# A minibinder interface on a Streptomyces N-acetyltransferase

A tryptophan on a loop near the N-terminus was the landmark of the site studied on this Streptomyces N-acetyltransferase. Beyond it lay a helical surface and several basic side chains, which the starting 86-residue minibinder met mainly through its helices 1, 4 and 5 and its C-terminal tail. No binder described here was made or assayed, and both structures and outcomes were computed.

Target sequence: MLVKWCDRGHLRWRGDRKDLAVTTVVLRSTDLTLRPWEQGDAGVLAALADDEEVRRWTSHRVAGLQDAVRWIATQEAGWESGKRLSFAILMTGRVVGHIVLKQSGGETRGEVGYWTGASARGLGVASRAVELLTTWAFDTRTEVGLSRLELIHNAGNPASCRVAQKAGYTLESVLPPRAPHEAEGHLHARERSTVHLS

Starting binder sequence: MEEFLEKFIEFLREFIDDKEEAEKFIKVVKTDEFLELLEKYYGDESKFQDKVIELVEEKNGGPLSPEQERMIRFLLVQLDDLIQYR

Folding the sequences together gives this model.
Amino acid sequence: MLVKWCDRGHLRWRGDRKDLAVTTVVLRSTDLTLRPWEQGDAGVLAALADDEEVRRWTSHRVAGLQDAVRWIATQEAGWESGKRLSFAILMTGRVVGHIVLKQSGGETRGEVGYWTGASARGLGVASRAVELLTTWAFDTRTEVGLSRLELIHNAGNPASCRVAQKAGYTLESVLPPRAPHEAEGHLHARERSTVHLS
Amino acid sequence: MEEFLEKFIEFLREFIDDKEEAEKFIKVVKTDEFLELLEKYYGDESKFQDKVIELVEEKNGGPLSPEQERMIRFLLVQLDDLIQYR
Repeated sequence: MLVKWCDRGHLRWRGDRKDLAVTTVVLRSTDLTLRPWEQGDAGVLAALADDEEVRRWTSHRVAGLQDAVRWIATQEAGWESGKRLSFAILMTGRVVGHIVLKQSGGETRGEVGYWTGASARGLGVASRAVELLTTWAFDTRTEVGLSRLELIHNAGNPASCRVAQKAGYTLESVLPPRAPHEAEGHLHARERSTVHLS
Repeated sequence: MEEFLEKFIEFLREFIDDKEEAEKFIKVVKTDEFLELLEKYYGDESKFQDKVIELVEEKNGGPLSPEQERMIRFLLVQLDDLIQYR
């Protein structure tokens, strides 16, 4: 089967509408910065991805600088689409991890994903990054109807469970394995608070 | 057809503005070759993407532009989210 792609043919996003442009965002709290990945990060990304825990708990694989450049370009496409907003996590100016807001399940529900390098573990970086992103998302994504965020992790990963709990994501369900040989999933969720909490 | 592939195809039709381009990629997604790559490179996002790009270029009869490759890699990230827990 031969499928020809036009050079001027565009895999354009339906969400790439002229009235819904997503601008570059930088989030700051204390010693933490969340900002979009930049091509200048390719070297540090490649070093962070060479990590046993990242390989264990994610499909994330970056083998060298060329892979890192392509991976960062993919995150840029996510921003352009408005549906996958990826951030480098910086602690005191150093890139130490990744966090992402995904709206693939619909406009009212989003999902948060993350990973951190070894140097950032045990320092509360992940839970603080999740909290910072969550606050921002609930404050600024209301015009697209966002009212609920989920954090889904492998049930065998207790560190992710603790991160979710510290960030105020309540365990709601245990999800069945989706593929052979996979553990169950834990679904944690946080609803956008209303001003009238009582 | 597997439930996750049906959801992925629905995503492709919803998110890709150009209907003809969407159906071109969907034709590749429905091939036995694509499904074999899914099974073989399960759990390795980078390698799966590399192999899918190779498959698409083969079906295209030539290389993709950098922009086309970038966009296809992004589409495949959505598929990975439908398959497994992290």

Each design introduced one change into the working design, the best obtained up to that point, and was compared with it.

## Helices 4 and 5 and the tail

The first change was F74->L in the binder's helix 5. The phenylalanine had rested against the landmark tryptophan, W13, and against T74, A77, G78, S81 and R84 of the target. The predicted loss was large, and the starting binder remained the working design. The variant could not be placed reliably, perhaps because leucine was too small to cover the surface spanned by the flat ring.

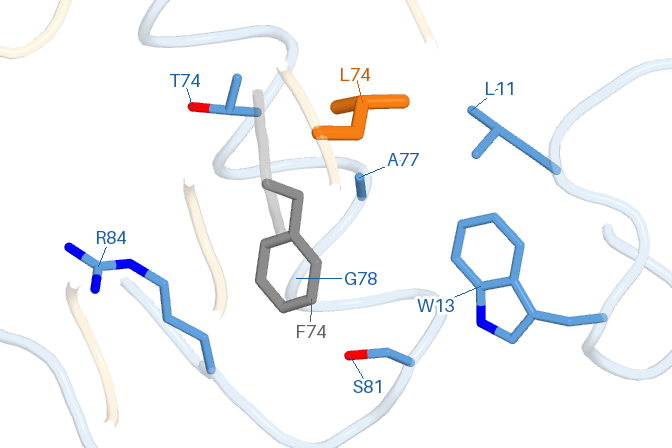
F74->L, with the old side chain in gray, the new one in orange and target residues, including W13, A77 and R84, in blue. Throughout, dashed lines are the polar contacts of just the one model drawn; the description keeps to bonds found in a majority of the models.

In the binder's helix 4, E45->K replaced a glutamate that lay against the target's S59 and shared a backbone hydrogen bond with it. This design underperformed in silico and was set aside. Its binding mode was uncertain. Lysine could in principle have made the same backbone bond, which suggested that the glutamate side chain itself mattered.

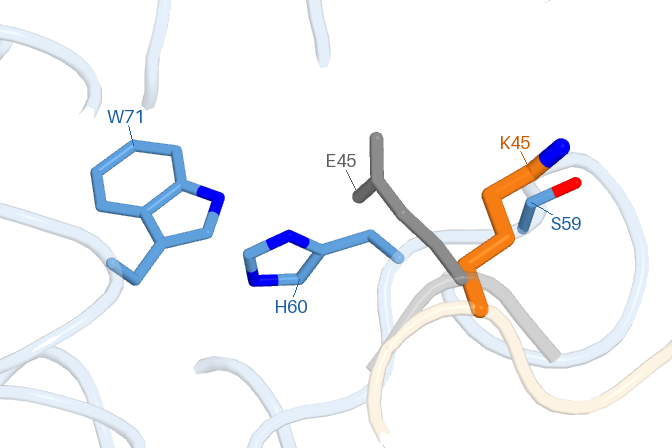
E45->K overlaid on the earlier pose, with target S59, H60 and W71.

L82->V shortened a helix 5 residue that only grazed the target's R178. It was predicted to weaken binding greatly and was discarded. No dependable complex emerged. So slight a contact did not explain the loss, although valine, which suits helices less well than leucine, may have disturbed the binder's fold.

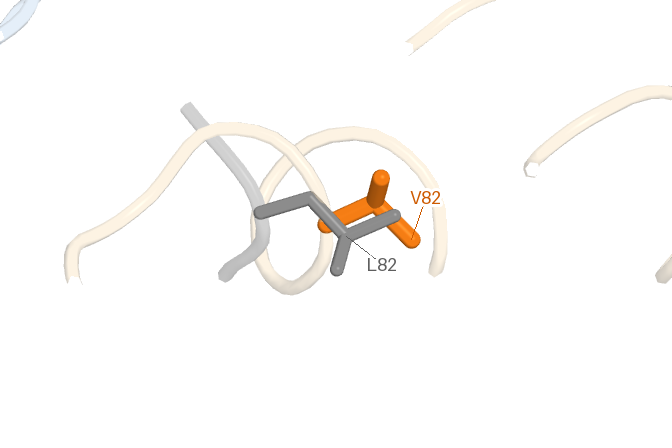
L82->V, with no target residue near enough to be drawn.

The binder's V77, which sat against the target's R84, was the site of V77->K. The result was far inferior by the score, and valine was retained. The model settled on no clear arrangement, plausibly because a long, positive side chain had been placed beside an arginine.

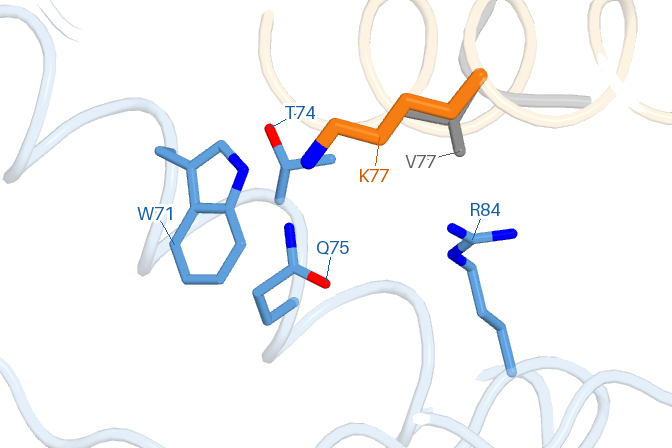
V77->K overlaid on the earlier pose, with target W71, T74 and R84.

I83->E put an acid where the binder's isoleucine had brushed the target's R178 and E182. A large predicted loss ruled it out. The variant's position on the target was unresolved. Repulsion from E182 or poorer packing within the binder might have been responsible, but the faint original contacts could not establish either.

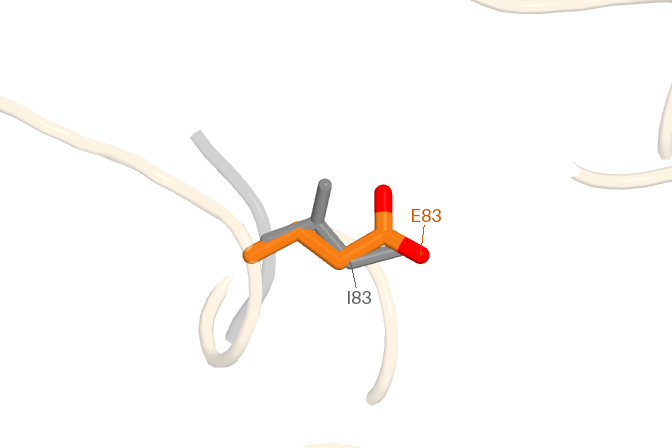
I83->E overlaid on the earlier pose, with no target residue within drawing range.

## The flanks of the interface

E21->I altered a helix 2 residue of the binder that had no persistent contact with the target. The design underperformed severely in silico and was dropped. It yielded no trustworthy pose, and the starting contacts offered no explanation.

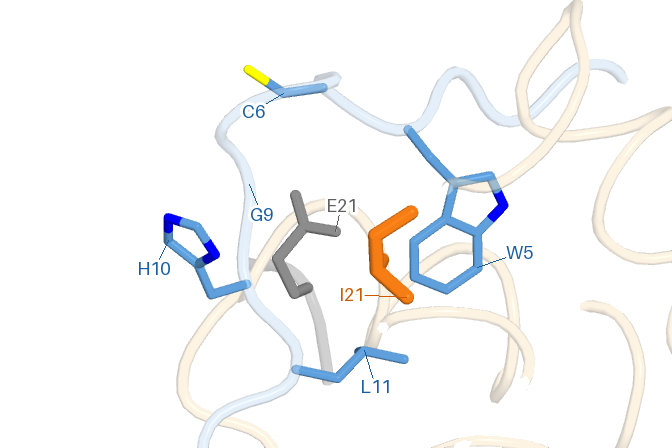
E21->I overlaid on the earlier pose, near target W5, G9 and H10.

Further along helix 2, K27->R exchanged one basic residue for another at a position that likewise had no regular partner. Predicted binding was essentially unchanged, so lysine stayed. The arginine found no partner either, as might be expected of a conservative change outside the interface, although the binder's I72 now met the target's W5.

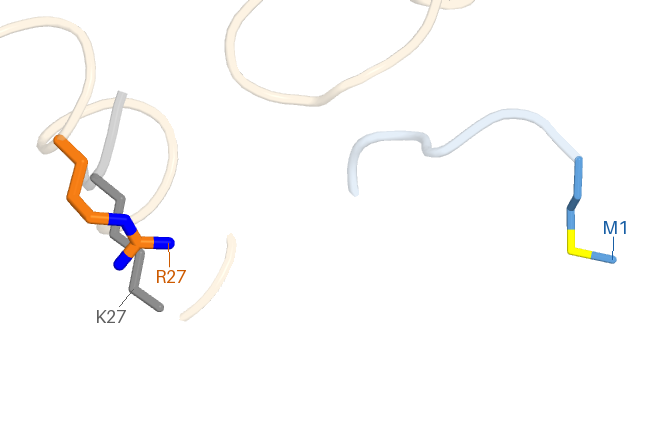
K27->R, with target M1.

E45->N returned to the binder glutamate paired with the target's S59. The outcome was a large predicted loss, and the change was rejected. Again the complex was poorly defined. Since neither lysine nor asparagine could stand in, the position probably needed the negative charge, perhaps together with the reach, of glutamate.

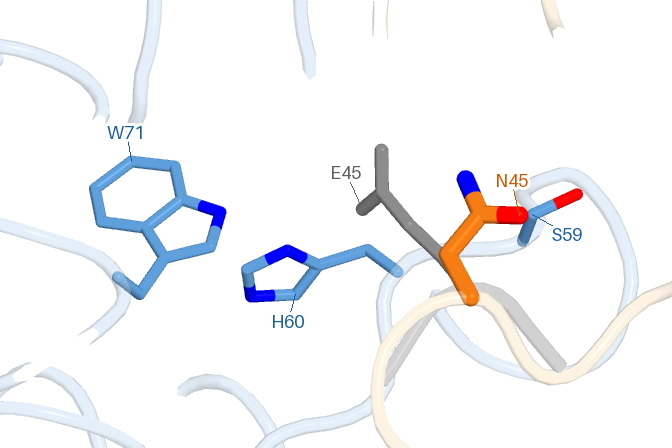
E45->N overlaid on the earlier pose, with target S59, H60 and W71.

In the binder's helix 1, F15->L replaced a ring that touched the target's W13 and K83. The two designs were about level by the score, and the change was not adopted. Leucine kept the W13 contact, gave up K83 and formed a backbone hydrogen bond with the target's R14, while the binder's E21 bonded to the target's W5. These gains and losses may have cancelled.

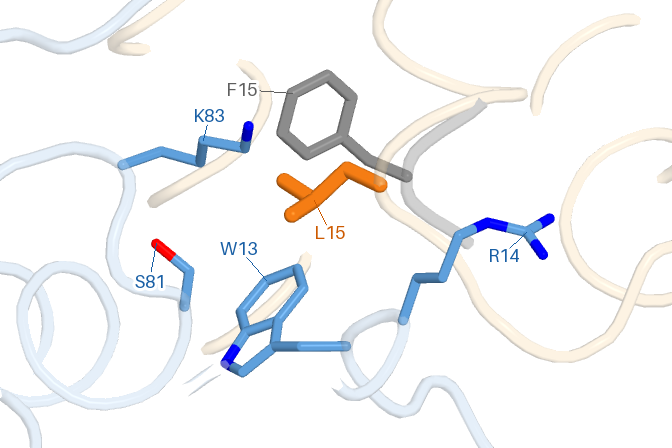
F15->L, with target W13, R14 and K83.

R86->W changed the binder's terminal residue, which lay on the target's T58 and close to the like charges of R84 and K102. It made no appreciable difference in silico, and arginine was kept. The tryptophan lay against the target's I152, L175, R178, E184 and G185 and bonded to the backbone of A183, and the binder's K24 reached the target's L2. However, hydrogen bonds from the binder's D81 and Q84 to the target's R178 and S59, respectively, disappeared, possibly offsetting the new packing.

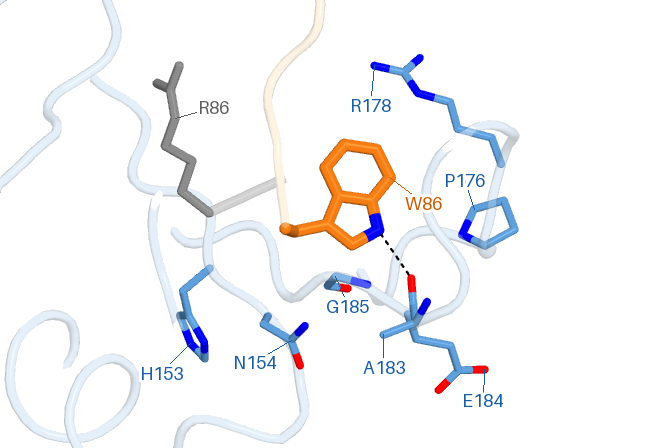
R86->W, with target R178, A183, E184 and G185.

## Helix 5 and its neighbours

Q78->T shortened a helix 5 glutamine that had only marginal contact with the target's S104. It was predicted to strengthen binding and entered the working design. Threonine itself made no lasting contact, but the binder's F11 now settled against S104, and the backbone hydrogen bond to the target's R178 passed from the binder's D81 to L82. The smaller side chain may have allowed its neighbours to seat better.

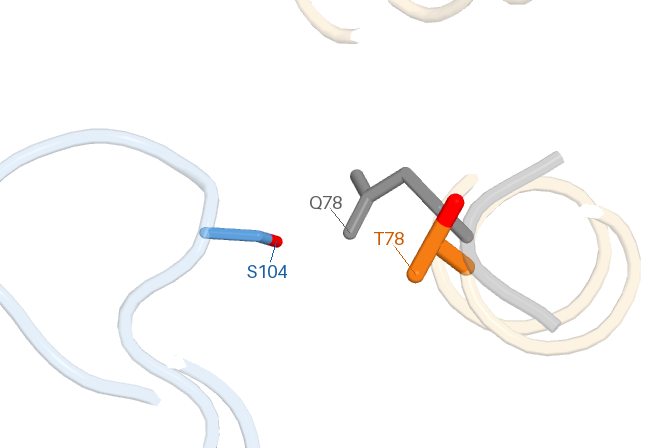
Q78->T, with target S104.

The binder's E67 lay near the like charge of the target's E80, and E67->R reversed its sign. The design was inferior by the score and was not carried forward. The arginine formed no stable contact, and the binder moved. Its R70 lost packing and a hydrogen bond with the target's A73, its F11 went from the target's S104 to K83, and its R73 pressed against the target's R70. This displacement probably outweighed any relief of repulsion.

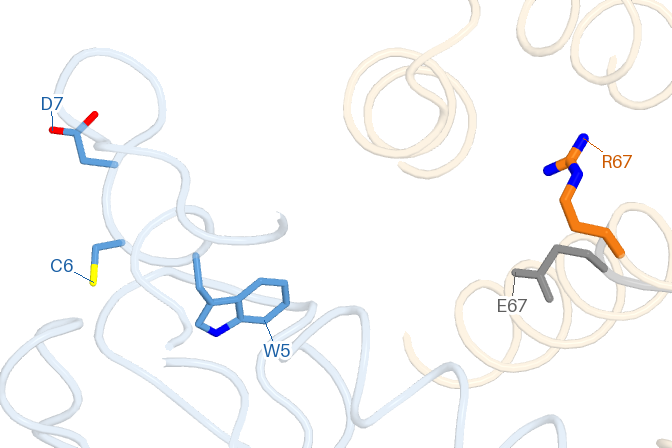
E67->R, with target W5, C6 and D7.

F4->Y added a hydroxyl to a helix 1 ring that rested on the target's A179. A predicted gain made this the working design. Yet the tyrosine had no consistent target contact, and the binder's F11 left the target's S104, so the contacts did not account for the improvement.

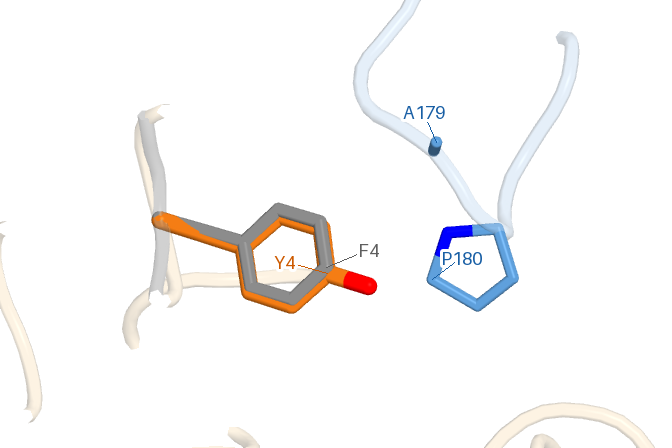
F4->Y, with target A179 and P180.

F74->N placed a small polar residue where the binder's ring now covered the target's A77, G78, S81 and R84. It was predicted to weaken binding sharply, and phenylalanine stayed. As with leucine, no reliable pose was found, supporting the inference that this surface needed a broad aromatic side chain.

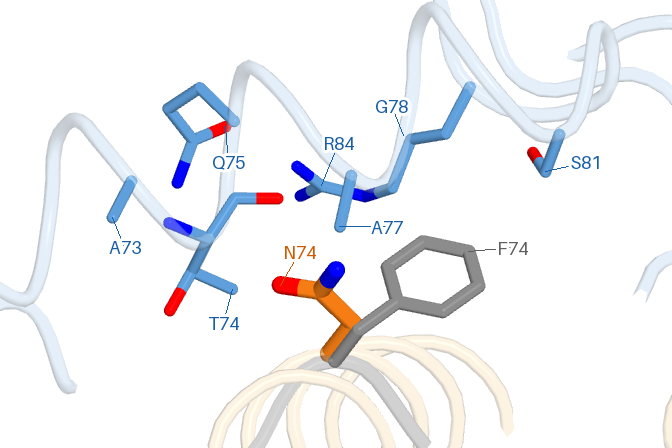
F74->N overlaid on the earlier pose, with target A77, G78, S81 and R84.

## Contacts of helices 1 and 4

F15->L was examined again, now in a binder carrying T78 and Y4, where the phenylalanine touched the target's W13 and S81. This time it outperformed the working design in silico and replaced it. Leucine again held W13 and paired with the backbone of the target's R14, to which the binder's E14 and I16 also made backbone bonds. The binder's F11 gained the target's K83, while its Y85 lost the target's H153. The smaller residue may have let the backbones approach, although its earlier neutral result indicated that the benefit depended on the surrounding sequence.

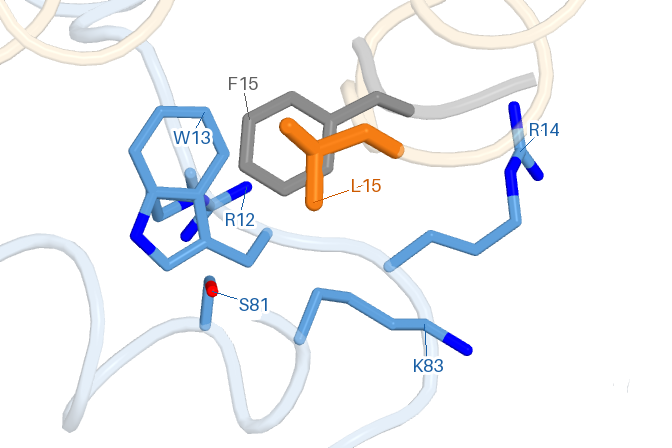
F15->L, with target W13, R14 and S81.

S46->M replaced a helix 4 serine that lay against the target's R61 and hydrogen-bonded to its D67. The design was superior by the score, and the change was kept. Methionine lay along the target's D67 and W71, and its flexible, nonpolar chain probably gained more from the indole than was lost with the hydrogen bond. Elsewhere, the binder's Y4 met the target's R178 and bonded to the backbone of A179, and its Y42 bonded to the target's H181.

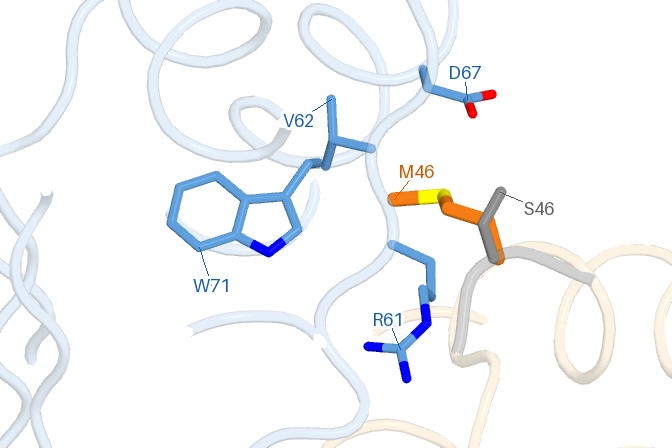
S46->M, with target R61, D67 and W71.

## The interface as a whole

The best design combined Q78->T, F4->Y, F15->L and S46->M. It was far superior to the starting binder by the score, and its interface was modelled with confidence.

Final binder sequence: MEEYLEKFIEFLRELIDDKEEAEKFIKVVKTDEFLELLEKYYGDEMKFQDKVIELVEEKNGGPLSPEQERMIRFLLVTLDDLIQYR

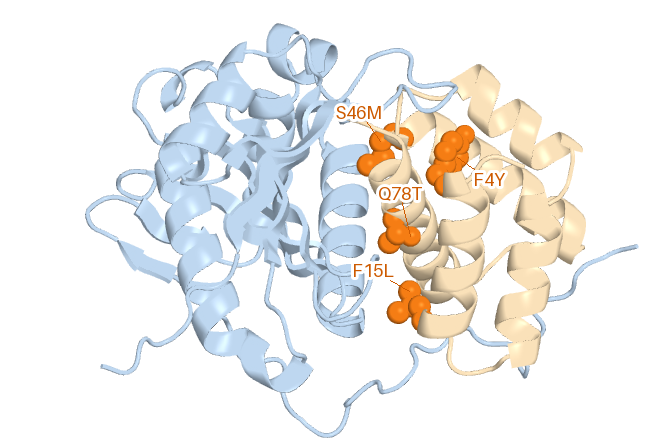
The final complex, with the target in pale blue, the binder in pale orange and the side chains that differ from the start as orange spheres.

The predictions favored a hydrophobic centre, with the binder's F74 spread over the target's helix around A77 and its L15, M71 and L75 gathered at the target's W13. Beside the target's R84, they preferred the binder's small, nonpolar V77, with its D81 forming salt bridges to the target's R84 and K102. In helix 4, they favored E45, which in the final model hydrogen-bonded to the target's S59, H60 and W71, and a longer nonpolar residue at position 46. Backbone bonds to the target's R14 and packing of the binder's Y85 near the target's I152 and L175 extended the interface, though Y85 was never varied. Threonine at binder position 78 and tyrosine at position 4 were also preferred, for less clear reasons.

The predictions disfavored smaller residues at binder position 74, lysine or asparagine at 45, and positive charge at 67 or 77. They also cautioned against treating E21, L82 and I83 as free positions, since the change tried at each brought a large predicted loss despite little or no initial contact with the target.